User: The target is an Eae-like protein from Enterobacteriaceae: MNIHGKYIKYENYVALEEKCAALSDDNDKAMEAMKQANEAVKLAHSKYSKLAAENAALKSALNDILQPDAAVLEKNHRVRALDAMETPATDAFLAEVRASARNEGINYAASRLAAAFNHGFLDKPVSEVLDVTRMILSAKEDLSNDPLPAADGLSGEYAEKSIEEWAAQLRKGVAQ
The starting design is a 74-residue minibinder: MSKKKKKKNLKKLKASLTAALIMALIQFGDEESLKKIDKLAKQLDKIDDDDDDEEKAKEIFKEIEKIFKKNKKN

Backbone model:
């Protein structure tokens, strides 16, 4: 029975595959737990500190504006009201929530690529797959700096043009 | 064990290692980890159906484990 070496190699492959899958699974669980904890901390901190402060400032500004016989006659009262109506803490909080949700969605999309490879898509070089993964992950930086790309390769207009160009090339290249 | 089964198992192993590198890329953004991931991806690309590639696959797996353990200890 010269097969014991082959059984050991086969078991090593299976053991490595199981360890890699478990490692990927653990990473998914850690990312989900981090997401939940981050959301809870942000909500607790933001609810108490920033909205309470803005609410107090808005109430104070409205009380000043609505006083019938006090500084209502001041010509700059409208400017004071507009300044107090600015909500930089709320705007910053919403930007952080939007950025966090966007980044988590991008991370999830990239993790689905990993799941797709676990289902047997092995016909591409690993380096090319990681380049695609980096392109997906770079969207976090791109969207943070430019939240709505207007006319890059990600816009619907650019995609529509590319599809039409592919269709035209296929008609000519296939020679019908 | 037949050649077809060895080749199928190696293909599954490469897929799992590729998935682990993708997850490492998502989770670890420091320059040292990124360079190591790129190096391991190139090494994984060189793995063929050659019998010697099993040892290279084991080394790649161990290096991937070190990336996760170094940043995930606890």
How does it sit?

Reply: Binder helix 1 supplies most of the interface, with I22, M23, L25 and I26 against a largely hydrophobic surface that includes target A114, L130 and L137. Helix 2 meets target V126 and R134, while helix 3 lies along the target's N-terminal helix. All structures and outcomes here are computed predictions, with no laboratory measurement behind them.

User: Assume L10->I + S16->Y were introduced, where L10 grazes target Y13 and S16 touches target C20. Is binding predicted to drop?

Reply: No, it's predicted to stay level, so the start remains the reference, the design to beat. I10 rests on target Y13 and Y16 reaches target C20, A21 and S24, without evident benefit.

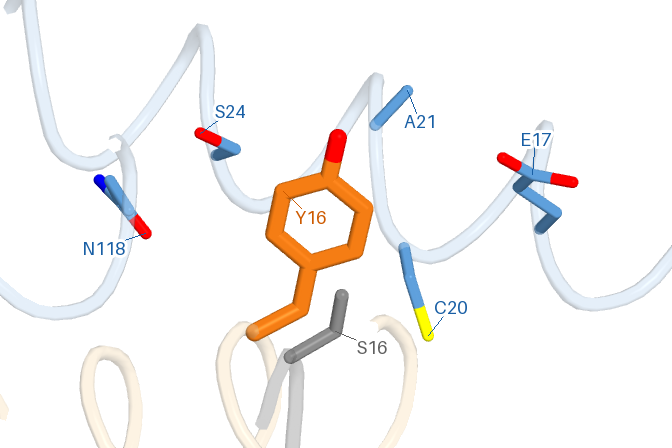
S16->Y near target C20, A21 and S24, with the old side chain gray, the new one orange and target residues blue. Throughout, dashed lines are the polar contacts of just the one model drawn; the discussion ignores those that don't recur across predictions.

User: D38 forms a salt bridge with target R134, and K72 has no lasting contact. Should I expect D38->E + K72->Y to boost binding?

Reply: No, expect no change; the reference stays. The longer E38 only brushes target R134 and Y72 finds no partner, suggesting that the bridge contributes little.

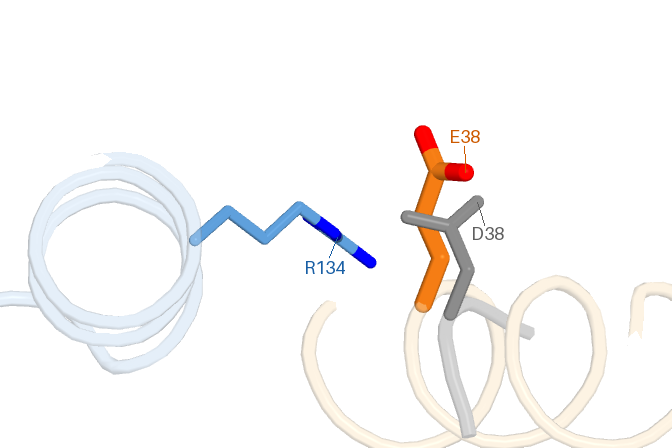
D38->E beside target R134.

User: L21 touches target L130, and K58 target L16. In which direction does L21->M + K58->L push binding?

Reply: Upward, by prediction, making this the reference. M21 keeps target L130, while L58 spans target N12, L16 and K19. Leucine may suit that helix face better than a charged lysine, though either change could be responsible.

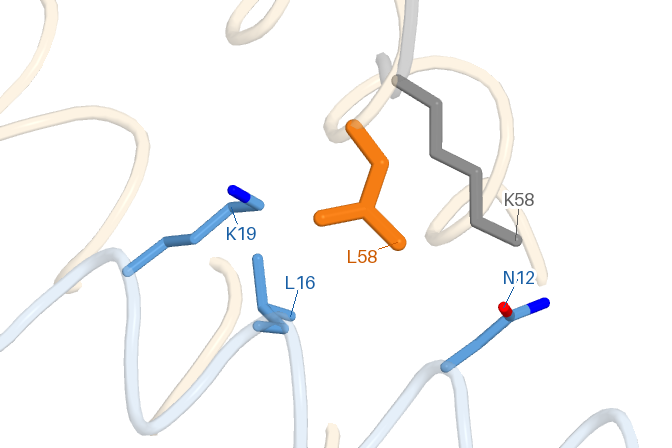
K58->L beside target N12, L16 and K19.

User: A19 sits against target A114 and N118, and L44 against target V126. Does A19->H + L44->Y give the target a stronger partner?

Reply: No, a far weaker one is predicted. H19 keeps only target A114, Y44 stays on target V126, and binder K11 loses its salt bridge to target D123. The larger rings may shift the binder.

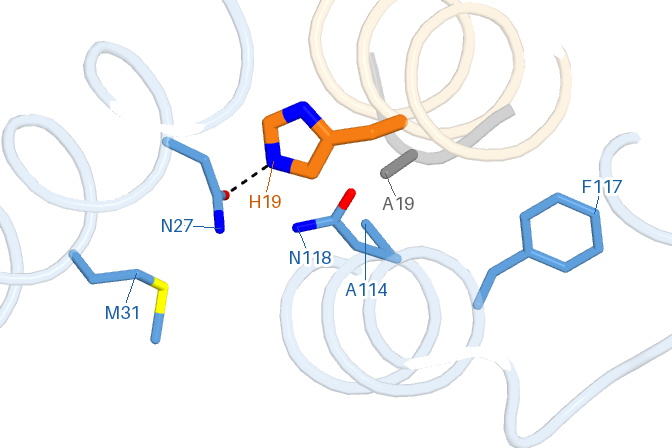
A19->H near target A114, F117 and N118.

User: I22 nestles among target L113, A114, F117 and V129, and A41 touches target V126. Would I22->V + A41->D be preferred over the reference?

Reply: No, the reference is predicted to bind far better. The design cannot be placed reliably, so its contacts are unknown. Valine may underfill the pocket, and aspartate may bring charge against a nonpolar surface.

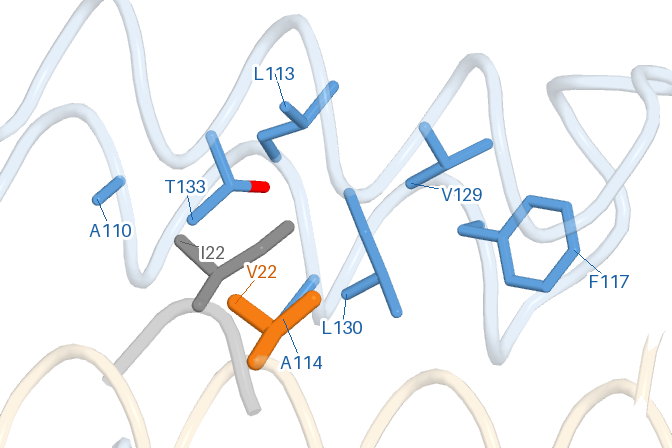
I22->V among target L113, A114, F117 and V129.

User: Binder L13 contacts target L16 and C20, while binder A15 skims target F117 and N118. Does L13->I + A15->V weaken or strengthen binding?

Reply: It weakens predicted binding. I13 keeps both partners and V15 closes on its two, but the bridge to target D123 disappears. Both new residues are beta-branched, which may suit this helix poorly.

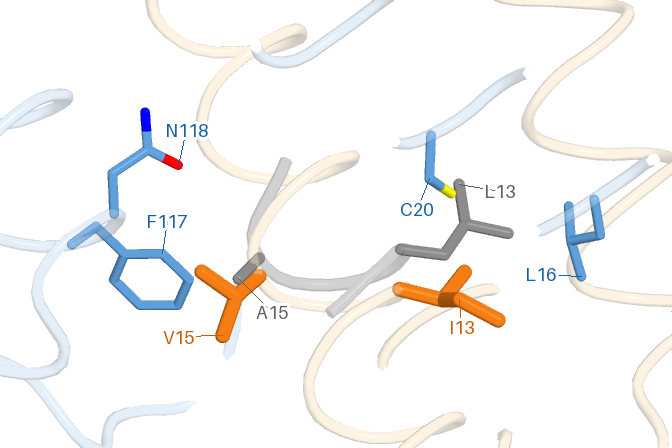
L13->I + A15->V with target L16, C20, F117 and N118.

User: Assume K6->A + A15->Q were introduced, where K6 lies on target Y13 and binder A15 again skims target F117 and N118. Is binding predicted to drop?

Reply: No, it's predicted to rise, and this becomes the reference. A6 only grazes target Y13 and L16, while Q15 hydrogen-bonds to the backbone of target L122. Glutamine's reach may anchor that loop, although its effect isn't isolated.

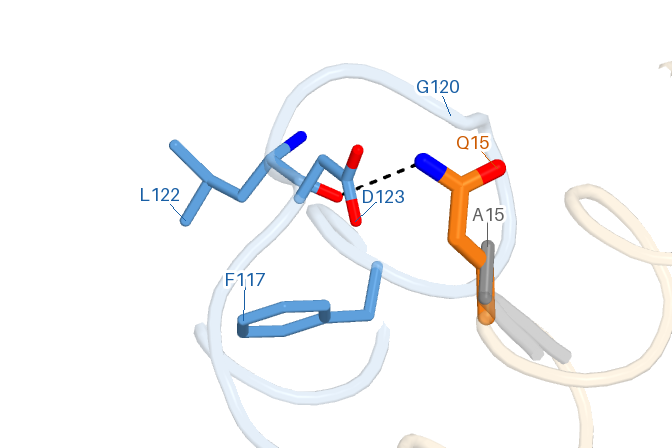
A15->Q near target F117, L122 and D123.

User: L25 meets target L130, T133 and R134, and A41 target V126. Should I expect L25->F + A41->T to boost binding?

Reply: No, expect a steep decline. Both positions keep their partners, and F25 adds target L137. Those contacts don't explain the loss, though crowding is possible.

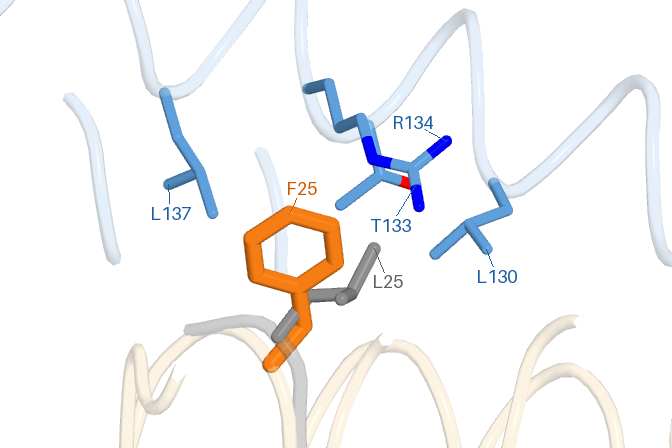
L25->F among target L130, T133, R134 and L137.

User: With L25 in that same site and I37 just reaching target L130, in which direction does L25->T + I37->F push binding?

Reply: Downward, in the prediction. T25 retains only target T133, and F37 still hardly meets target L130. Threonine is probably too small and polar to replace leucine.

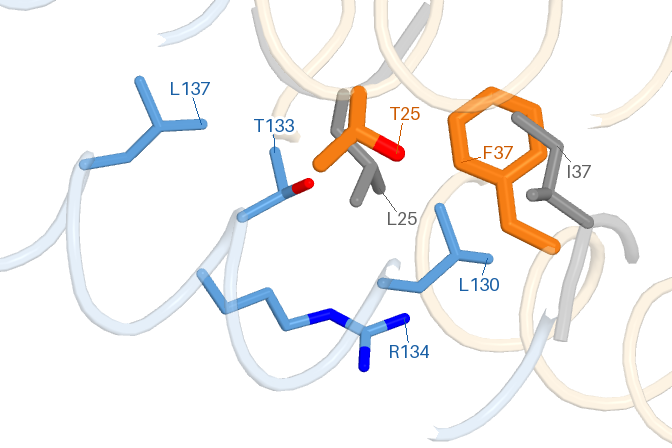
L25->T + I37->F near target L130, T133 and R134.

User: Binder M1 rests on target Y10 and Y13, and binder L13 on target L16 and C20. Does M1->R + L13->R make a stronger partner?

Reply: No, a weaker one is expected. R1 has no stable contact, while R13 touches target Y13, L16 and C20. Losing methionine's aromatic neighbors or placing charge on a nonpolar patch could each cost.

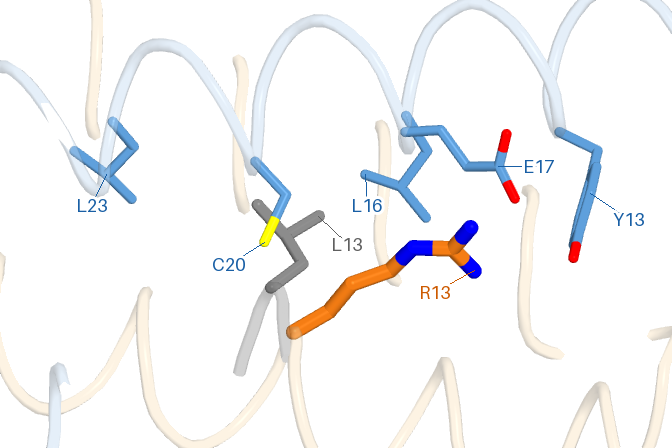
L13->R near target Y13, L16 and C20.

User: N9 touches target Y13 and L16 and hydrogen-bonds to target E17; E54 touches target N12 and L16. Would N9->I + E54->P be preferred?

Reply: Yes, it's predicted to bind better and becomes the reference. I9 lies against target Y13 and E17, P54 meets target K9, N12 and Y13, and binder D52 gains a hydrogen bond to that tyrosine. Together the changes seem to enclose its ring, and proline is often tolerated at a helix's start.

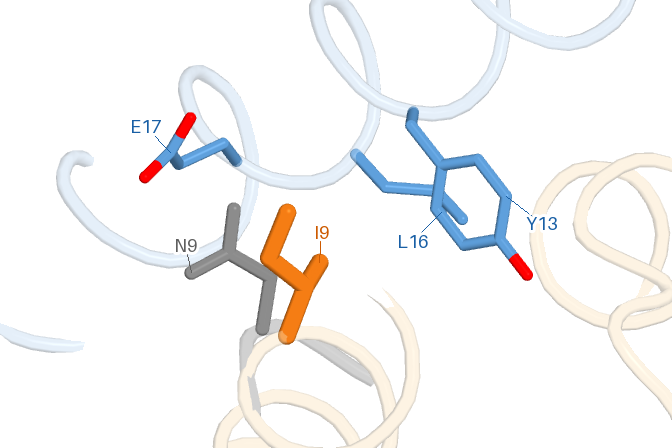
N9->I beside target Y13, L16 and E17.

User: I9 contacts target Y13 and E17, and K14 brushes target V126. Does I9->M + K14->E weaken or strengthen binding?

Reply: It greatly weakens modelled binding. M9 trades target Y13 for L16, E14 has no steady partner, and binder D52 loses its salt bridge to target K9. The arrangement around the tyrosine probably loosens.

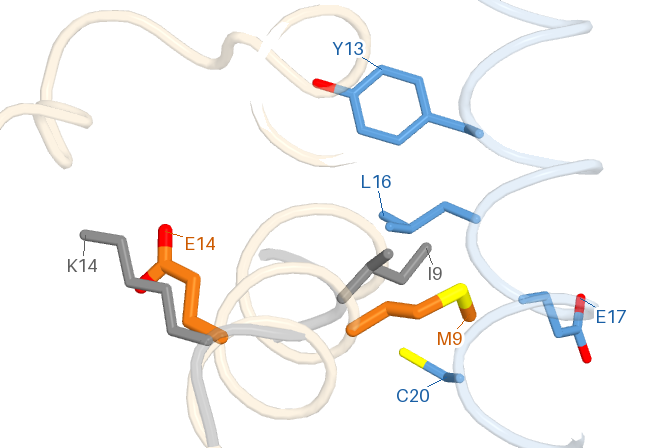
I9->M + K14->E with target Y13, L16 and E17.

User: Assume L25->F + E65->P were introduced, where L25 meets target L130, T133 and R134, and E65 pairs with target K19. Is binding predicted to drop?

Reply: Yes, it's predicted to drop sharply. F25 again adds target L137, but binder M21 loses target L130. P65 gives up the salt bridge and may distort helix 3. Both F25 designs fare badly, casting suspicion on its bulk without isolating it.

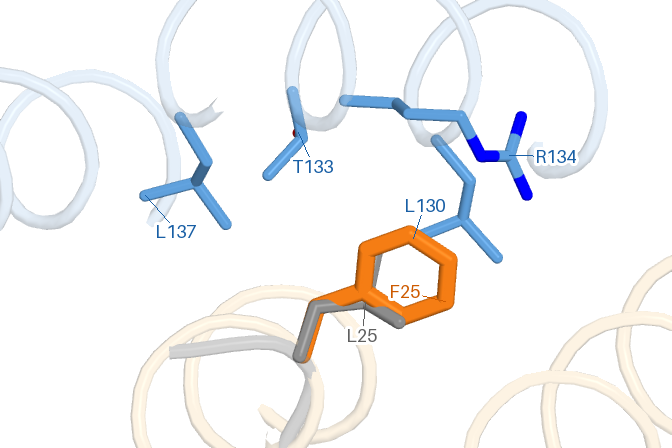
L25->F beside target L130, T133, R134 and L137.

User: L44 touches target V126, while D45 rests on target P125 and hydrogen-bonds to the backbone of target V126 and S127. Should I expect L44->R + D45->S to boost binding?

Reply: No, expect a decline. R44 keeps target V126, but S45 merely grazes it and loses the hydrogen bonds. Aspartate likely caps the start of that target helix, which the shorter, neutral serine struggles to reach.

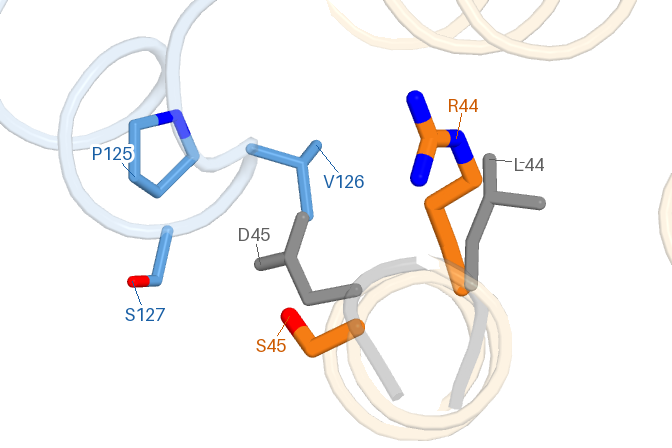
L44->R + D45->S near target P125, V126 and S127.

User: Binder L13 touches target L16, and I26 sits among target M34, N107, A110, S111 and L137. In which direction does L13->D + I26->T push binding?

Reply: Far downward, by prediction. D13 lies against target L16 and C20, and T26 keeps only target L137. Both changes probably sacrifice hydrophobic burial.

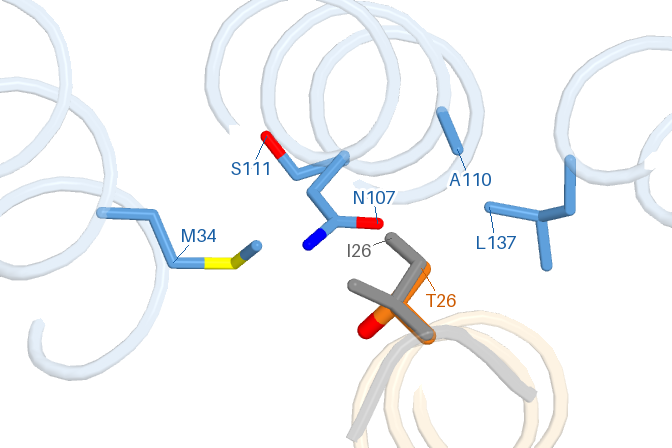
I26->T among target M34, N107, A110, S111 and L137.

User: Binder A20 touches target L23, and binder M23 reaches target A30, M31, M34, S111 and A114. Does A20->L + M23->E make a stronger partner?

Reply: No, a much weaker one is predicted. L20 spreads over target C20, L23 and S24, but E23 swaps methionine's contacts for a hydrogen bond to target N27, probably poor compensation for a vacated pocket.

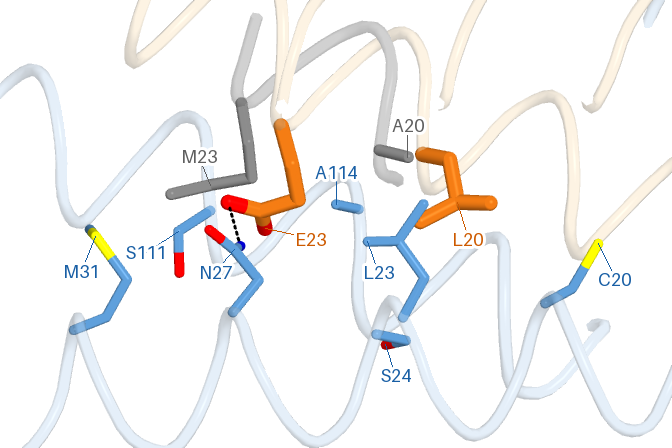
A20->L + M23->E near target L23, N27, M31 and A114.

User: Which design comes out best?

Reply: The one carrying K6->A + N9->I + A15->Q + L21->M + E54->P + K58->L, which has a confidently modelled interface and is predicted to bind far better than the start: MSKKKAKKILKKLKQSLTAAMIMALIQFGDEESLKKIDKLAKQLDKIDDDDDDPEKALEIFKEIEKIFKKNKKN

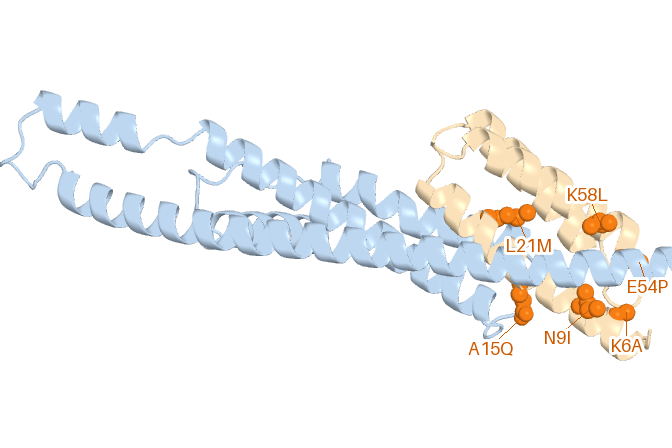
The final complex, with the target pale blue, the binder pale orange and changed side chains as orange spheres.

User: What does this target want from a binder?

Reply: The predictions favor a hydrophobic center: isoleucine at binder positions 22 and 26, methionine at 23 and leucine at 25, with a small residue at 19. They also favor nonpolar I9, P54 and L58 along the helix bearing target Y13 and L16, and polar Q15 and D45 where target backbone is available for hydrogen bonds.

Because changes come in pairs, individual preferences remain inferences. The predictions argue against shrinking or charging that center, adding rings at binder positions 19 or 25, placing charge at 13, or putting proline deep within helix 3. Extra contacts alone do not ensure better predicted binding.